# Substitutions in a minibinder against a Por sorting domain protein

The target is a Bacteroidota protein containing a Por secretion system C-terminal sorting domain.

Target sequence: MKTFIFATAIAMMLSISLQASTGGKTGTMKAKVHIFQTNTESVDVYVAKIPGQLVKVTICSASGTPLMKTRIKKQGSRYLRYHLNGLPAGSYDVLVEQNGEVISEMKIQK

Starting binder: QSPPQFVNISDEEIRELLRKRAPEYADSARGIETERADDRLGVAFYDAKSQPIIAIFNAKTGELLIQ

Structure prediction before any mutation:
Amino acid sequence: MKTFIFATAIAMMLSISLQASTGGKTGTMKAKVHIFQTNTESVDVYVAKIPGQLVKVTICSASGTPLMKTRIKKQGSRYLRYHLNGLPAGSYDVLVEQNGEVISEMKIQK
Amino acid sequence: QSPPQFVNISDEEIRELLRKRAPEYADSARGIETERADDRLGVAFYDAKSQPIIAIFNAKTGELLIQ
């Protein structure tokens, strides 16, 4: 029992050291995102990331009101298609967030 | 509007497409996943540095549209 506790602590310490020694940026690898609008009734968002990283996709009104939200966490990639048929004509924003930061965005027209 | 569902695209076929259109990834791409939407073939993978990459091809012609 006590031996397991020590081995666990050593593994955690080694993991921390390896992360620090492998060059600072690997802990927050940025998702890759492409946003497409091929017609006025839909928008596509394609995300590739490390499995388990949280990415949020939000469609907002021109005033910034969130209208549609999607969370992607478990999957390494996801292709999303949003249907805008029930929304008024006008301008909308697609925001893609990771770690509380907008990593991709596009203004779309309906 | 609905694309044909050629969901049986093998990793080898994708790797060959990468050899033709994005050769820097052909041998190093890992964890290849594909999505078909209309005439777009989306390919997601990790490069040699484990960075997530997306390449978008025209599904009918094999032309690289977005990288």

All structures and binding effects here are computational predictions, not measurements.

## Step 1: A37G+I54F

Is the A37G+I54F variant a stronger binder than the start?

Result: No, it is predicted to be far weaker. In the parent sequence (the best design so far), binder Ala37 rests on target Tyr79, and binder Ile54 against target Lys32, His34 and Tyr46 through Ala48. The variant has no reliable binding pose. Flexible glycine may loosen the binder's first strand.

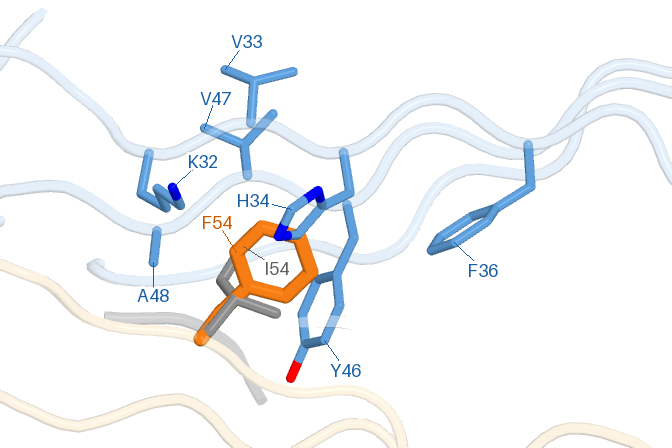
I54F near target His34 and Tyr46, with the old side chain gray, the new one orange and target residues blue. Throughout, dashed lines are the polar contacts of just the one model drawn; the text follows the consensus of the predictions, so the two can differ.

## Step 2: E35Y+I54F

How does E35Y+I54F rate as a modification?

Result: Highly beneficial to predicted binding; it becomes the parent sequence. Binder Glu35 lay against target Tyr46 and Tyr79. Its replacement keeps the Tyr79 contact and hydrogen-bonds to target Ser77, while binder Phe54 gains a backbone hydrogen bond to target His34. The pose shifts, sacrificing backbone bonds to target Tyr46. Since both steps share I54F, their difference points to adding Tyr35, keeping Ala37, or both.

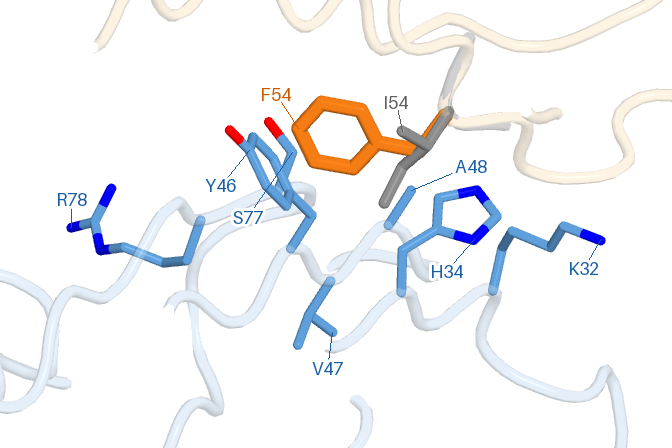
I54F beside target His34, Tyr46 and Ala48.

## Step 3: Q1S+I56L

Does Q1S+I56L damage the interface?

Result: Yes, predicted binding suffers greatly. Binder Gln1 has no lasting contact in the parent sequence, but Ile56, on the third strand, nestles against target His34, Phe36 and Tyr46. The variant cannot be placed reliably, perhaps because this aromatic patch prefers isoleucine's shape.

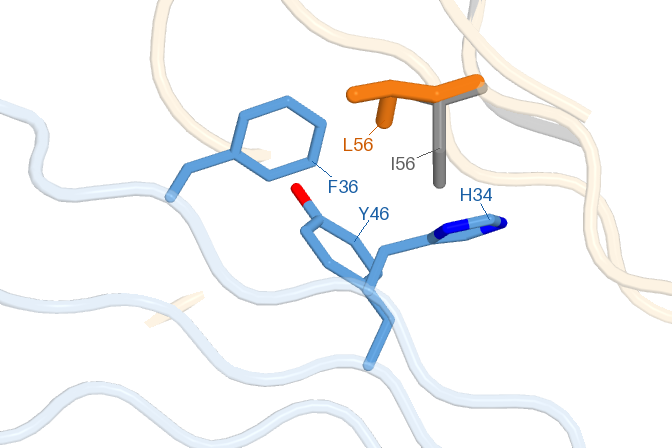
I56L beside target His34, Phe36 and Tyr46.

## Step 4: P52Y+F54W

Is P52Y+F54W predicted to bind more strongly?

Result: No, it is predicted to bind far more weakly. Binder Pro52 meets target Met29, Ala48 and Lys49, while binder Phe54 covers target Tyr46 through Ala48. Enlarging both may crowd the third strand's face, and no dependable complex emerges.

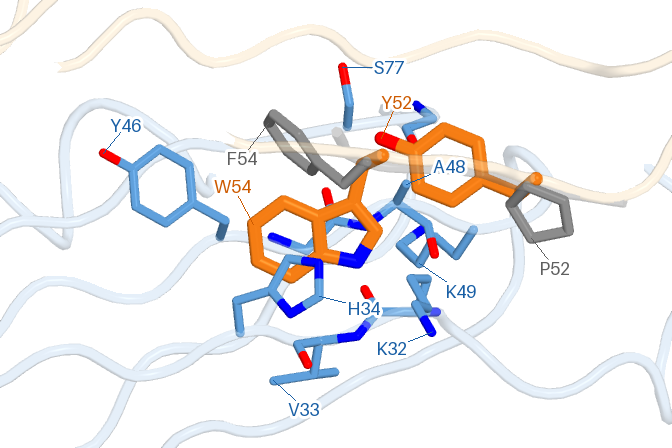
P52Y+F54W near target Tyr46, Ala48 and Lys49.

## Step 5: R40M+P52I

Does R40M+P52I strengthen, weaken or preserve binding?

Result: It weakens it sharply, by this prediction. Binder Arg40, on the second strand, forms a salt bridge with target Asp44 and a hydrogen bond with target Tyr46. Methionine removes that charge, and isoleucine replaces binder Pro52's compact ring. The variant's placement is uncertain, and either substitution could be responsible.

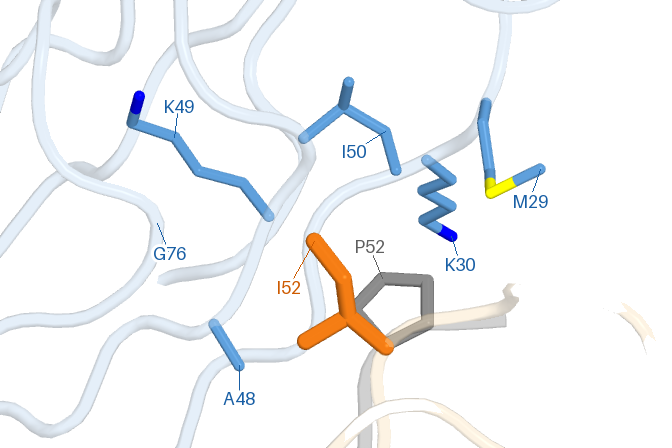
P52I near target Met29, Ala48 and Lys49.

## Step 6: S2T+F54H

Should I prioritize S2T+F54H when choosing binders to make?

Result: No, deprioritize it; predicted binding falls steeply. Binder Ser2 is a loop residue without a steady partner, so suspicion falls on polar histidine replacing phenylalanine against target Tyr46, Val47 and Ala48. No trustworthy pose is available to check this.

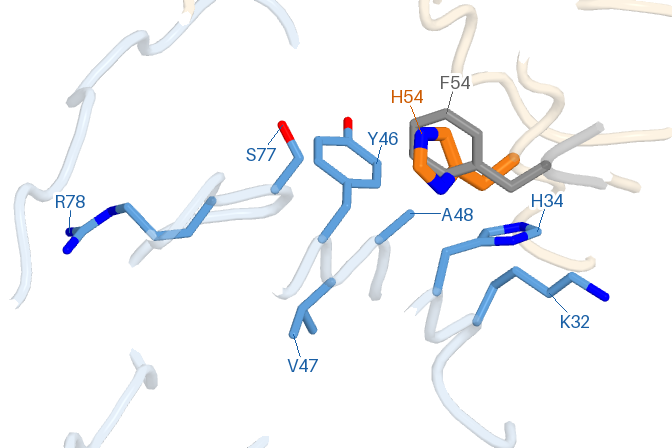
F54H near target His34, Tyr46 and Val47.

## Step 7: D38A+I56M

Is the D38A+I56M variant a stronger binder?

Result: No, it is computed to be much weaker. Alanine cannot keep the salt bridge from binder loop residue Asp38 to target Arg81, and flexible methionine may fit the target's aromatic patch less well than isoleucine. The variant finds no clear docking position.

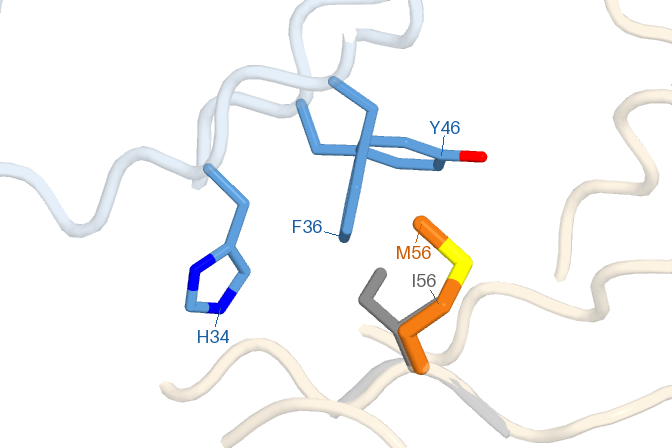
I56M beside target His34, Phe36 and Tyr46.

## Step 8: E33N+P52K

How would you rate E33N+P52K?

Result: Very harmful to predicted binding. Binder Glu33 only grazes target Ser77 in the parent sequence. The larger disruption may be a long, charged lysine where binder Pro52 meets target Lys49, although the modelled complex is too uncertain to show it.

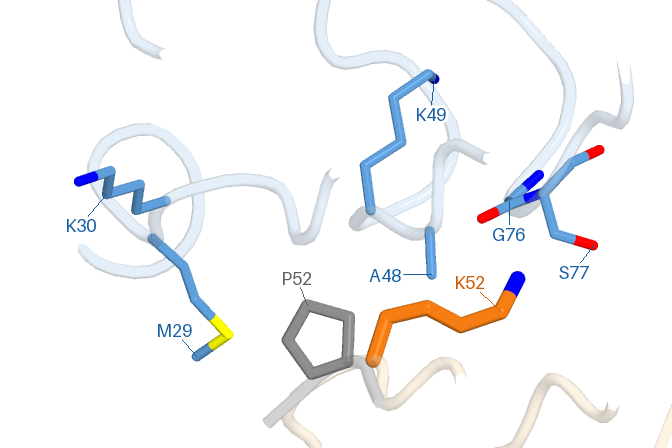
P52K near target Lys30, Ala48 and Lys49.

## Step 9: Q1R+F54Y

Can you tell whether Q1R+F54Y damages the interface?

Result: Yes, binding is expected to suffer badly. The pose shifts, yet binder Tyr54 keeps phenylalanine's partners, and binder Arg1, like glutamine before it, has no steady contact. These contacts do not explain the loss.

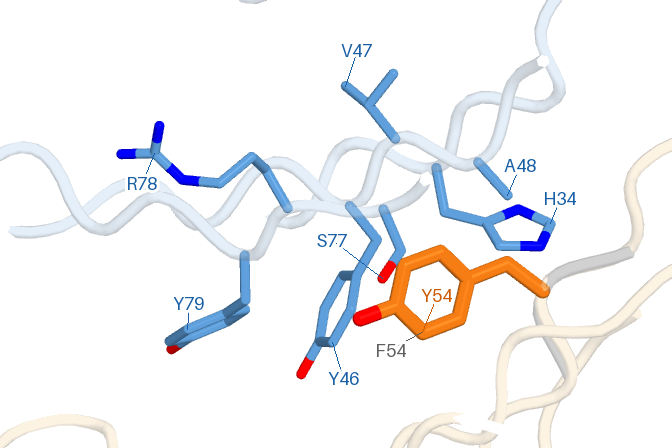
F54Y beside target His34, Tyr46 and Ala48.

## Step 10: A37D+Q67L

Is A37D+Q67L predicted to bind more strongly?

Result: No, modelled binding is far weaker. The binder's terminal Gln67 only brushes target Lys32 and His34, whereas its Ala37 sits against target Tyr79. Pressing a charged aspartate onto that ring is plausibly costly, and no convincing pose remains.

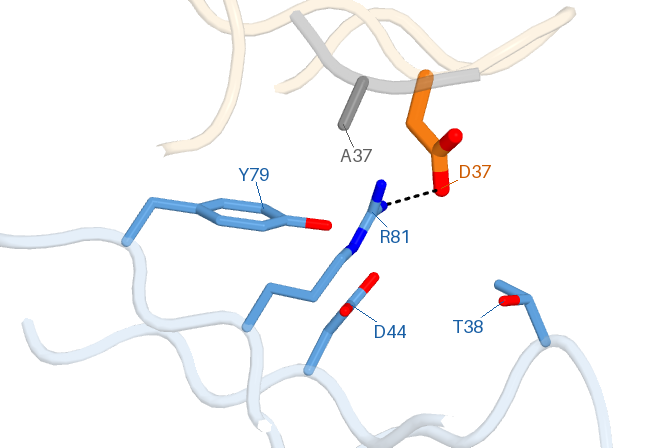
A37D near target Asp44, Tyr79 and Arg81.

## Step 11: F54A+A55L

Would F54A+A55L strengthen, weaken or preserve binding?

Result: It strengthens it, by this prediction, and both substitutions join the parent sequence. Binder Ala54 keeps the backbone bond to target His34 and still touches target Tyr46, which binder Leu55 only skims. The pose shifts: the salt bridge to target Asp44 goes, but binder Gly42 and Val43 gain backbone hydrogen bonds to target Tyr46, and binder Pro4 reaches target Arg81. The smaller side chain may let the strands pair more closely, though neither substitution is tested alone.

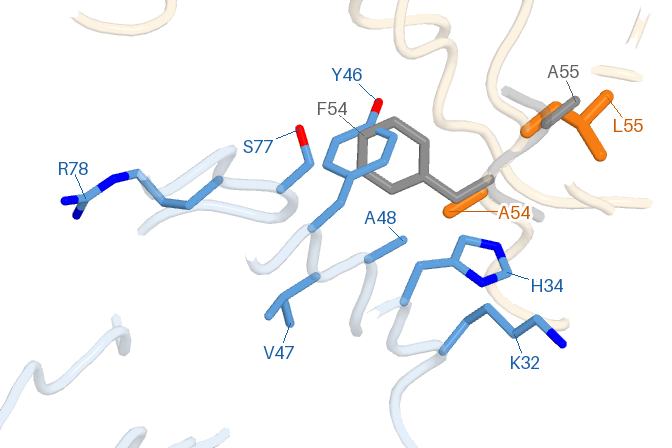
F54A+A55L beside target His34 and Tyr46.

## Step 12: D38L+K49H

Should I prioritize D38L+K49H?

Result: No, computed binding drops greatly. Binder Leu38 still touches target Arg81 but cannot form aspartate's salt bridge. Binder Lys49 had only a glancing contact with target Met29, which histidine lacks, so the lost charge pair seems the likelier cause.

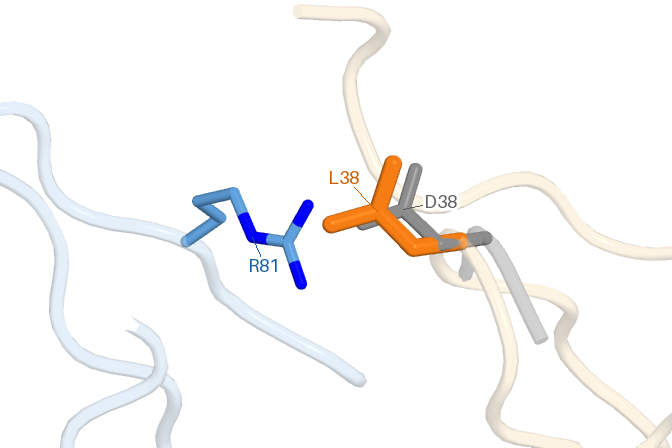
D38L beside target Arg81.

## Step 13: E33L+L55F

Is the E33L+L55F variant a stronger binder?

Result: No, it is predicted to be far weaker. In the current parent sequence, binder Glu33 hydrogen-bonds to target Ser77, which a leucine side chain cannot do. Phenylalanine may also be too bulky at binder position 55. No reliable pose distinguishes these possibilities.

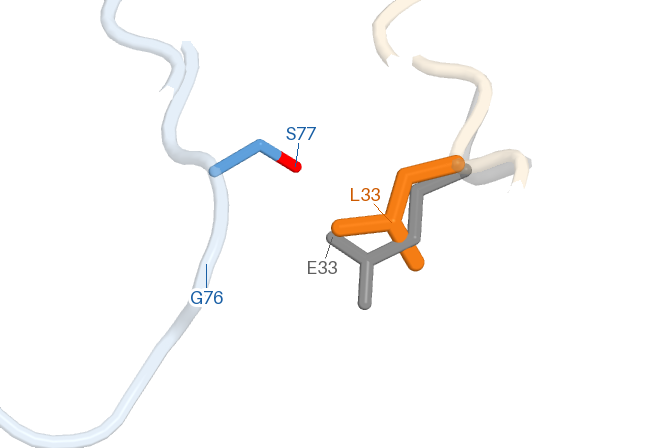
E33L near target Gly76 and Ser77.

## Step 14: D38K+R40G+I56Q

How does D38K+R40G+I56Q rate?

Result: Severely harmful to modelled binding. Lysine reverses the charge facing target Arg81, glycine removes a side chain resting on target Phe36, and glutamine brings polarity to the aromatic patch. Any of these could explain the lack of a settled pose.

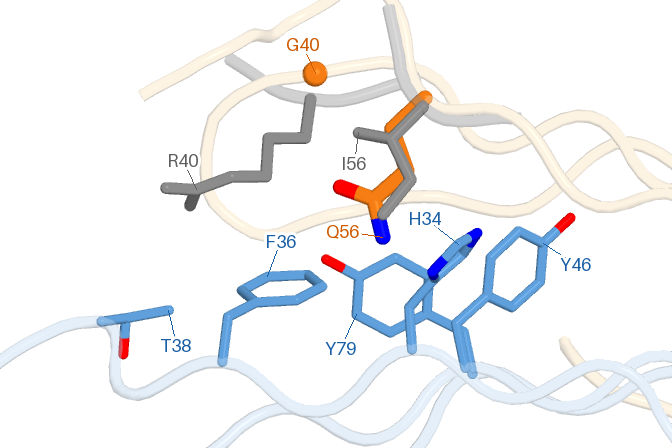
R40G+I56Q near target His34, Phe36 and Tyr46.

## Step 15: F6K+R40I+Y46L

Does F6K+R40I+Y46L damage the interface?

Result: No, it benefits predicted binding, and all three substitutions are carried forward. Binder Arg40 sat near the like-charged target Arg81. In a shifted pose, binder Ile40 lies against target Thr38 and Tyr79, plausibly trading repulsion for nonpolar contact. Binder Leu46 still touches target Ile50 but loses tyrosine's hydrogen bond to the target Lys49 backbone. Binder position 6 makes no steady contact before or after. The individual contributions remain unresolved.

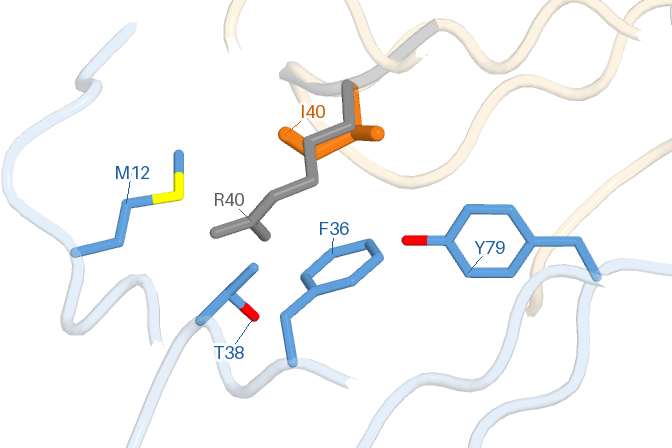
R40I near target Phe36, Thr38 and Tyr79.

## Step 16: P4W+G42I

Is P4W+G42I predicted to bind more strongly?

Result: No, it is expected to bind much more weakly. Binder Pro4 tucks against target Tyr79 and Arg81, and binder Gly42 makes a backbone bond to target Tyr46. Bulky replacements may obstruct both close approaches; the variant has no well-defined pose.

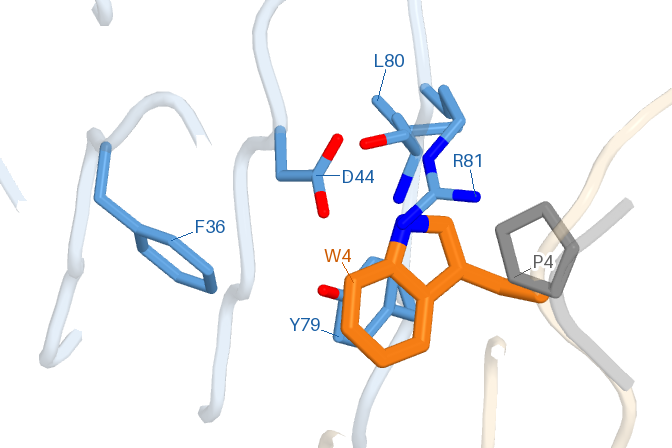
P4W near target Tyr79 and Arg81.

## Step 17: E13D+D39M

Does E13D+D39M strengthen, weaken or preserve binding?

Result: It roughly preserves it, by this prediction, and the parent sequence stays. Binder position 13, in a helix, has no steady partner either way. Binder Asp39 only grazes target Thr8, so methionine probably forfeits little by losing that contact.

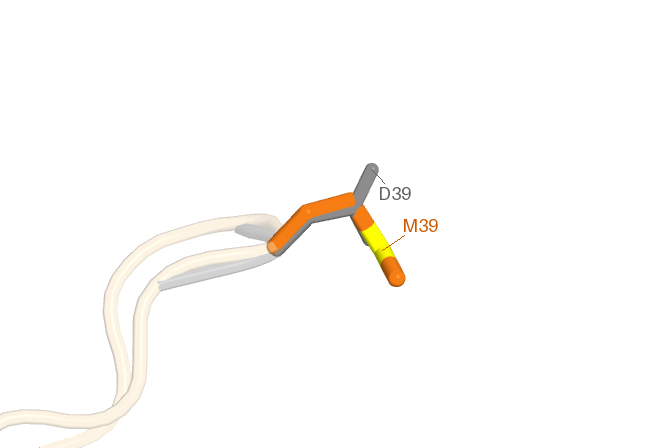
A close-up of D39M.

## What the target wants from a binder

The best design comes from step 15 and is predicted to bind far better than the start, from which it differs by F6K+E35Y+R40I+Y46L+I54A+A55L.

Final binder: QSPPQKVNISDEEIRELLRKRAPEYADSARGIETYRADDILGVAFLDAKSQPIALIFNAKTGELLIQ

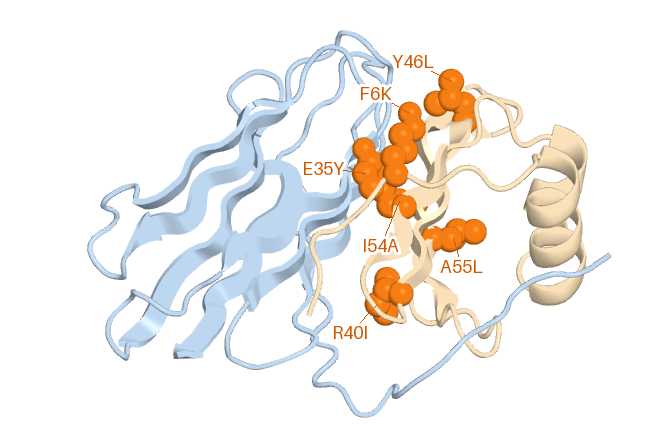
The final complex, with the target pale blue, the binder pale orange and side chains that differ from the start as orange spheres.

The predictions favor backbone hydrogen bonds from binder residues 42 to 44 to target Tyr46, and from binder position 54 to target His34, with small side chains at 42 and 54. Around them, they favor nonpolar binder residues: Ile56 and Ile66 on target Phe36, Pro52 on target Ala48, Leu46 on target Ile50, and Pro4, Ala37 and Ile40 on target Tyr79.

The favored polar anchors are binder Glu33 and Tyr35 bonding to target Ser77, and acidic binder Asp38 facing target Arg81. Binder Gln1 also hydrogen-bonds to target Ser42 in the final model.

The predictions disfavor bulk at binder positions 4, 42 and 52, tryptophan or polar rings at 54, and replacing Glu33, Ala37, Asp38 or Ile56. Because every step combines substitutions, these preferences are inferences.